The target is a TIR domain-containing protein from rosids, and the sequence here may be just one domain of it. The site centres on a target strand that pairs with the binder's first strand, flanked by helices and loops.

Target sequence: MEAIKDSAATIAVISRRYADSRWCLEELARVVEYRKLLLPVFYQVDPSHVRKQKGPFEQDFLNLEERFGVEKVARWRRAMEKAGGISGWDSRIWE

Starting binder: MSEKILRIIYRIVLAYYESVESARKRNEPVKLPGPSAFGEEAFRQFARYVGFIILDLDRGRVRIVFTDGSSLEVSKDEIARFVQ

This is the structural model for those sequences.
């Protein structure tokens, strides 16, 4: 049973450039931590790369760790892991 | 951001709002329309600028969080009027 009984839902548009902006990562972490309904849209990225912070995200997260410290970025990595594990729309799969 | 781009974003946001609203009303899983429903170029622009869409169905409001960290709060009715 899908839980669309809450009045709020968050759609996350996750693309190759998602980790370019710490603001997107910060907001994703807030959504995951507050346990709000999250509906990911994976645009031209592999959800497994989102889940594991690999592929296009790998260097971005290493750079973020250098700039902001491992503990701060660990929070963002956990958010990406949660988002990448949710069944959602995947633009690489024909609709 | 140009008015043309905002119109593209609002069209997609409205479609997403309506998809979620319908799923809630019918107590069914949400199924969002894919890029082909909007055109590949339109969706590319949308994905370039938009990081999050936060929907408040009870209040009929939407908060769009852009990839640069800025955000816009607007009512569903305002979006609908804009894209007419």
């Amino acid at each position: 049973m899908e839980a669309i009984k809450d009045s709020a839902a968050t759609i996350a548009v996750i693309s190759r450039r998602y980790a370019d902006s710490r603001w997107c990562l910060e907001e994703l972490a807030r959504v995951v931590e507050y346990r709000k309904l999250l509906l990911p849209v994976f645009y031209q990225v592999d959800p497994s790369h989102v889940r594991k912070q690999k592929g296009p995200f790998e260097q971005d997260f290493l750079n973020l760790e250098e700039r902001f410290g491992v503990e701060k970025v660990a929070r963002w990595r956990r958010a990406m892991e949660k988002a990448g594990g949710i069944s959602g729309w995947d633009s690489r799969i024909w609709e | 951001m140009s008015e043309k781009i905002l119109r593209i974003i609002y069209r997609i946001v409205l479609a997403y709002y309506e998809s979620v609203e319908s799923a809630r009303k019918r107590n069914e899983p949400v199924k969002l329309p894919g890029p082909s429903a909007f055109g590949e170029e339109a969706f590319r622009q949308f994905a370039r600028y938009v990081g999050f869409i936060i929907l408040d169905l009870d209040r009929g409001r939407v908060r769009i969080v852009f990839t640069d960290g800025s955000s816009l709060e607007v009512s569903k009715d305002e979006i609908a009027r804009f894209v007419q």

All structures and binding outcomes here are computed, not measured.

Q: Binder loop residue Gly34 only grazes target Glu95. What does Gly34→Trp do?

A: Predicted affinity is about the same, so the starting design remains the current lead. The indole rests against target Trp89 and Trp94, but added contact need not mean added benefit.

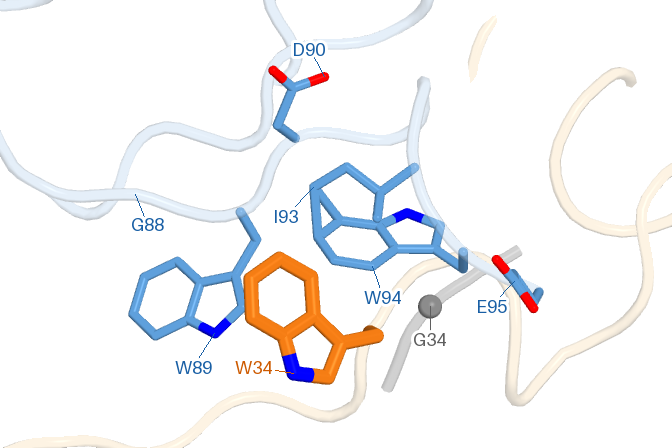
Gly34→Trp near target Trp89, Trp94 and Glu95, with the old side chain gray, the new one orange and target residues blue. Here and below, any dashes link polar atoms that lie close in one sampled model; a bond that most other predictions lack is treated as absent in the text.

Q: In the binder's first strand, Gly51 shares a backbone hydrogen bond with target Val13. How does Gly51→Ile fare?

A: Predicted affinity hardly moves. The bond survives and isoleucine reaches target Tyr18 and Cys24, so there seems to be room for a side chain but little reward.

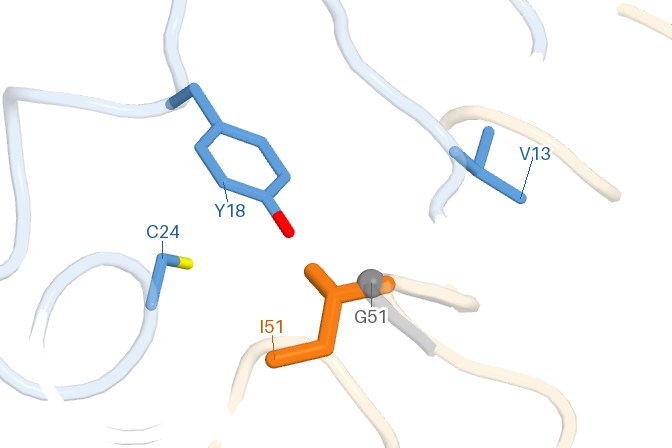
Gly51→Ile with target Val13, Tyr18 and Cys24.

Q: Binder loop residue Asn27 has no lasting target contact. Does Asn27→Asp matter?

A: Predicted affinity is essentially unchanged. The new negative charge finds no steady partner either.

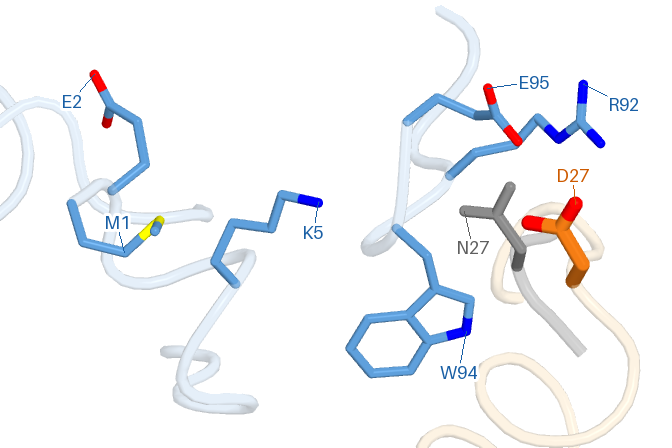
Asn27→Asp near target Glu2, Lys5 and Arg92.

Q: Asp58, in a binder loop, lies against target Ser7. What follows from Asp58→Gly?

A: Predicted affinity decreases sharply. Glycine holds no contact and the binder shifts, losing the backbone bond from its Gly51 to target Val13 despite new contacts elsewhere. Extra flexibility may loosen a loop that positions the strand.

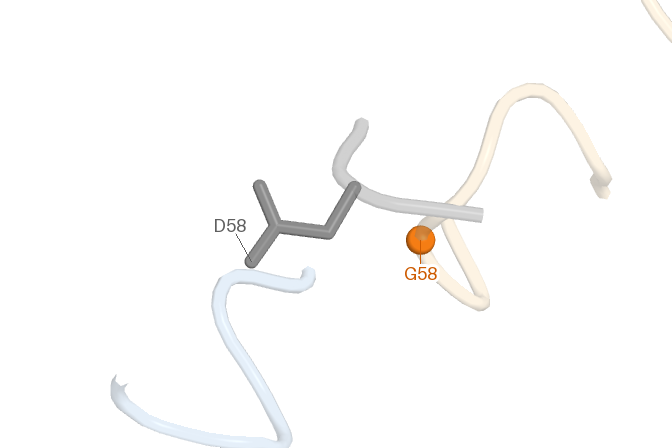
Asp58→Gly, with the old binder laid onto the new pose.

Q: Return to binder Gly34, at the fringe of target Glu95. What about Gly34→Val?

A: Predicted affinity stays level. Valine makes no steady contact, and since tryptophan is also neutral, this position seems to contribute little.

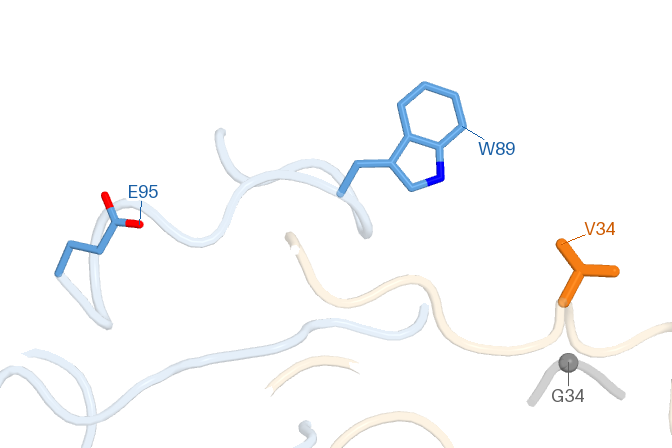
Gly34→Val near target Trp89 and Glu95.

Q: Binder loop residue Val50 just brushes target Val13. What happens with Val50→Ala?

A: The mutant has similar predicted affinity. Alanine brushes the same residue, suggesting that valine's extra methyl groups do little.

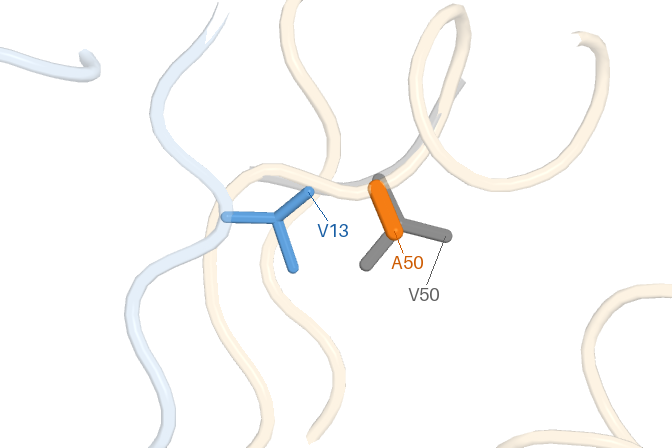
Val50→Ala beside target Val13.

Q: Arg24, in the binder's first helix, lightly meets target Ile4, Asp6 and Ser7. What does Arg24→Pro bring?

A: Predicted affinity is lower. Proline keeps no steady contact, and binder Tyr16 trades target Ile11 for Ala9. Lacking a backbone NH, proline probably disturbs the helix.

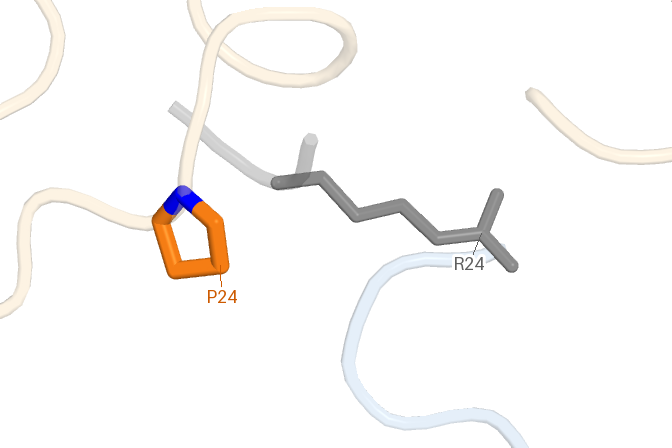
Arg24→Pro, with the old binder superimposed on the new pose.

Q: On that same helix, binder Tyr16 leans on target Ile11. How does Tyr16→Arg compare?

A: This mutation decreases predicted affinity. Arginine still reaches Ile11, so the contacts alone give no explanation. An aromatic ring may suit that nonpolar neighbour better than a flexible, charged chain.

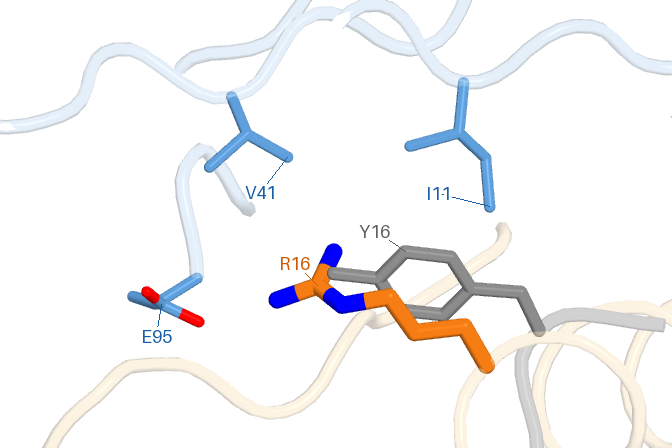
Tyr16→Arg with target Ile11, Val41 and Glu95.

Q: Phe66, in the binder's second strand, makes no regular contact with the target. What comes of Phe66→Asp?

A: Predicted affinity holds roughly steady. Aspartate also stays off the interface, perhaps why so drastic a swap goes unnoticed.

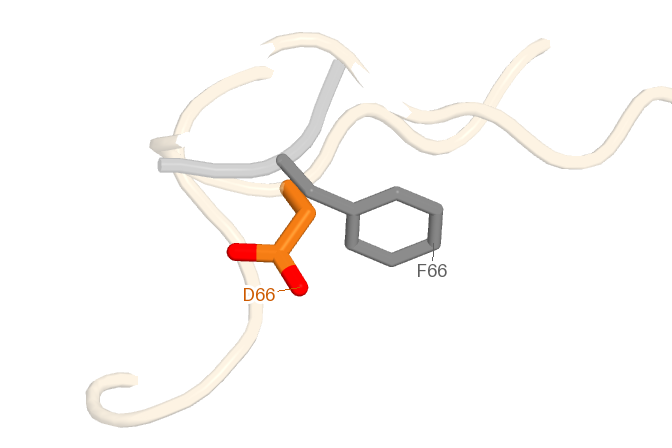
The binder mutation Phe66→Asp.

Q: The backbone of binder loop residue Leu57 hydrogen-bonds to that of target Ser7. Does Leu57→Thr make a difference?

A: There is little change in predicted affinity. Threonine only skims Ser7 and the bond is gone, so this link at the end of the pairing appears dispensable.

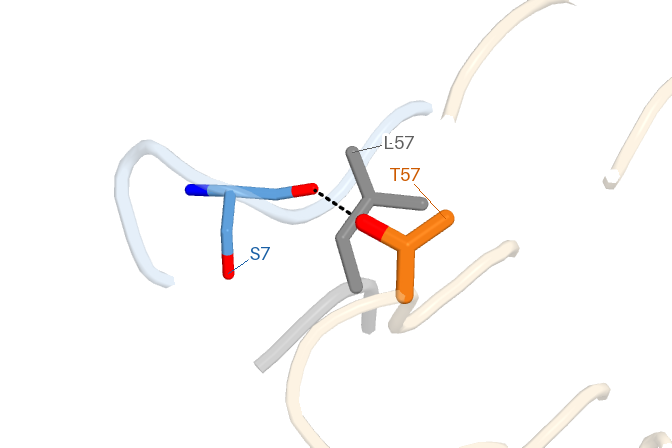
Leu57→Thr beside target Ser7.

Q: Ile54, in the binder's first strand, has only glancing contact with target Ala9, Thr10 and Glu27. What would you expect of Ile54→Arg?

A: Predicted affinity is much as before. Arginine settles against Thr10 but comes near target Lys36, where repulsion between positive charges may cancel any gain.

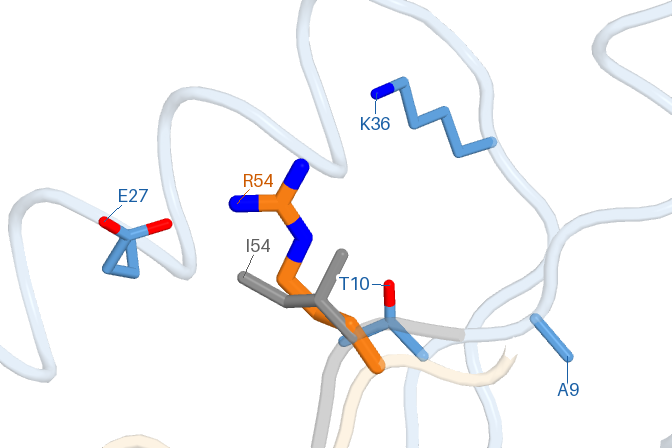
Ile54→Arg with target Thr10, Glu27 and Lys36.

Q: Starting from those same glancing contacts, what about Ile54→Tyr?

A: Predicted affinity increases, and this mutant becomes the current lead. Tyrosine lies against target Thr10, Glu27 and Val31 and hydrogen-bonds to Glu27. It likely helps by offering a broad ring and a polar tip without arginine's charge.

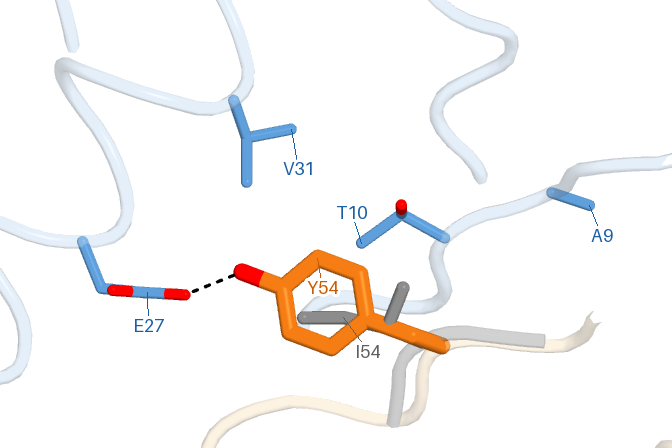
Ile54→Tyr with target Thr10, Glu27 and Val31.

Q: Next door, binder Ile53 meets target Ile11 through both a backbone hydrogen bond and packing. How does Ile53→Thr turn out?

A: Predicted affinity is lower than for the current lead. The bond remains but the packing goes, and binder Leu32 loses hold of target Trp94. Threonine suits strands, yet is probably too small and polar here.

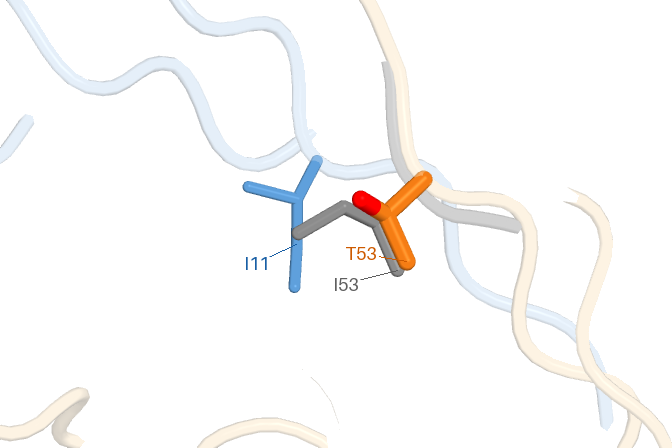
Ile53→Thr opposite target Ile11.

Q: Phe52, on the same binder strand, nestles among target Ala12, Tyr18, Cys24, Glu27, Leu28 and Val31. What does Phe52→Asn do?

A: Predicted affinity is higher, so the current lead now carries Asn52 and Tyr54. Asparagine rests on Tyr18 and hydrogen-bonds both to it and to the backbone of Cys24. Elsewhere, binder Ala47 gains a backbone bond to target Ser15, binder Val65 meets target Trp23, and binder Tyr54 trades target Thr10 for Ala8. Well-placed polar bonds and this resettling apparently outweigh the lost ring.

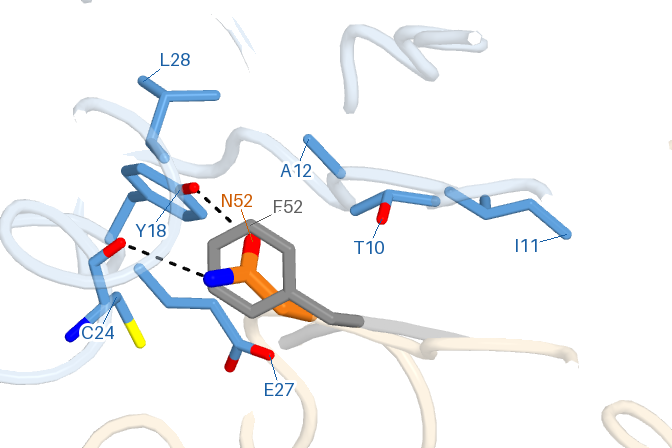
Phe52→Asn among target Ala12, Tyr18, Cys24, Glu27 and Leu28.

Q: Binder loop residue Leu32 sits against target Trp89 and Trp94, with a backbone hydrogen bond to the latter. What is the effect of Leu32→Phe?

A: Predicted affinity roughly matches the current lead's. Phenylalanine keeps those contacts and adds target Ile11, Leu39 and Val41, but binder Val30 loses Leu39, possibly an even exchange.

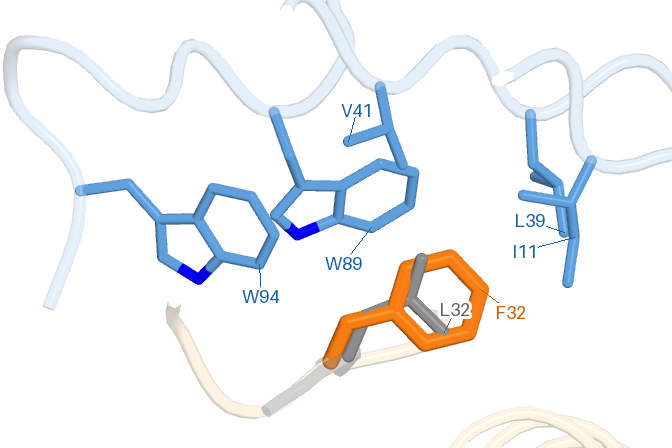
Leu32→Phe among target Ile11, Leu39, Val41, Trp89 and Trp94.

Q: In the current lead, binder Leu57 both touches target Ser7 and bonds to its backbone. What about Leu57→Met?

A: Predicted affinity barely shifts. Methionine retains both interactions and reaches target Ala8. As with threonine, the choice of side chain seems to matter little.

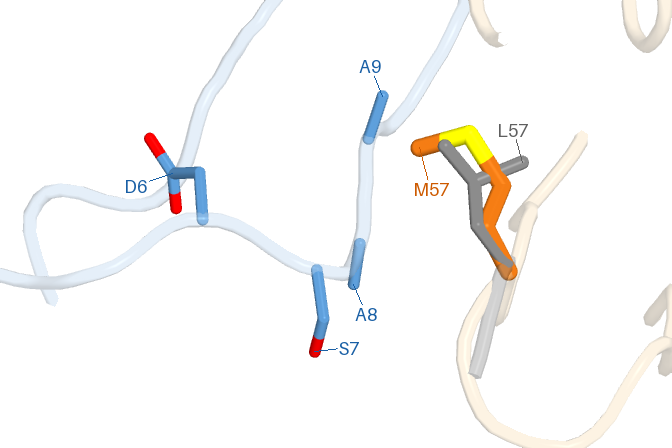
Leu57→Met beside target Ser7 and Ala8.

Q: Pro35, in a binder loop, rests on target Trp94. How does Pro35→Trp fare?

A: No clear change in predicted affinity results. Tryptophan hydrogen-bonds to the backbones of target Ser91 and Trp94 and contacts Ser91 and Glu95. Binder Phe43 meanwhile loses Trp94, which may offset the additions.

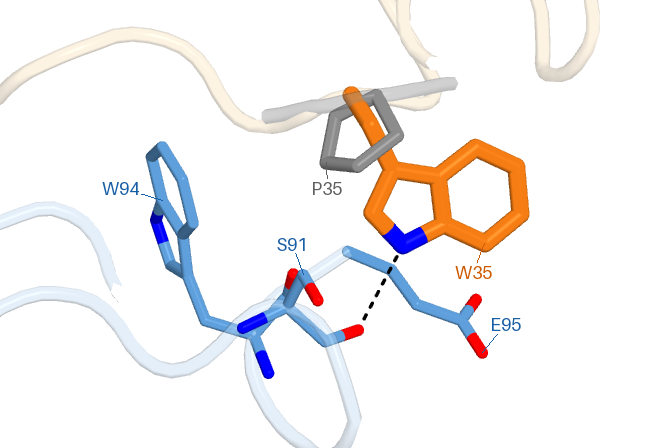
Pro35→Trp with target Ser91, Trp94 and Glu95.

The best design overall carries forward only Ile54→Tyr and Phe52→Asn. Its predicted affinity is far higher than the starting binder's, and its interface is modelled with confidence.

Final binder: MSEKILRIIYRIVLAYYESVESARKRNEPVKLPGPSAFGEEAFRQFARYVGNIYLDLDRGRVRIVFTDGSSLEVSKDEIARFVQ

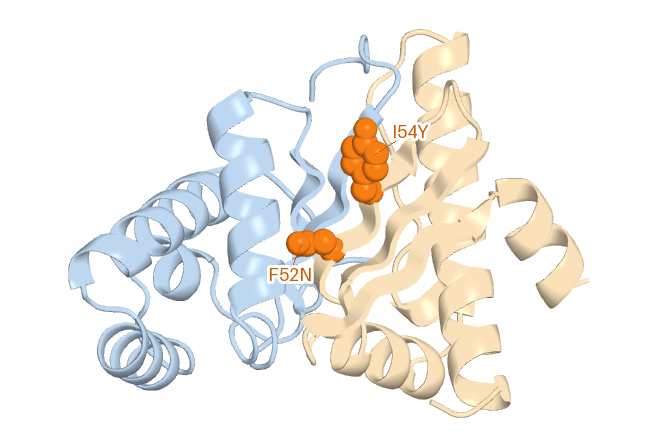
The final complex, with the target pale blue, the binder pale orange and the side chains from Phe52→Asn and Ile54→Tyr as orange spheres.

So what does this target want? The predictions favor a paired strand, with binder Gly51, Ile53 and Leu55 bonded to the backbones of target Val13, Ile11 and Ala9. Along that binder strand, they favor a small amide at 52 for target Tyr18 and Cys24, a nonpolar side chain at 53 for target Ile11, and tyrosine at 54, although its partners vary with its neighbour. Around this core, binder Tyr16 offers a ring to target Ile11, binder Leu32 and Phe43 cover target Trp94 with hydrophobic surface, and binder Arg63 forms a salt bridge with target Glu27.

In the binder, the predictions argue most strongly against glycine at 58, and also against proline at 24, arginine at 16 and threonine at 53. Extra bulk at 32, 34, 35 or 51 can add contacts, but leaves predicted affinity about where it is.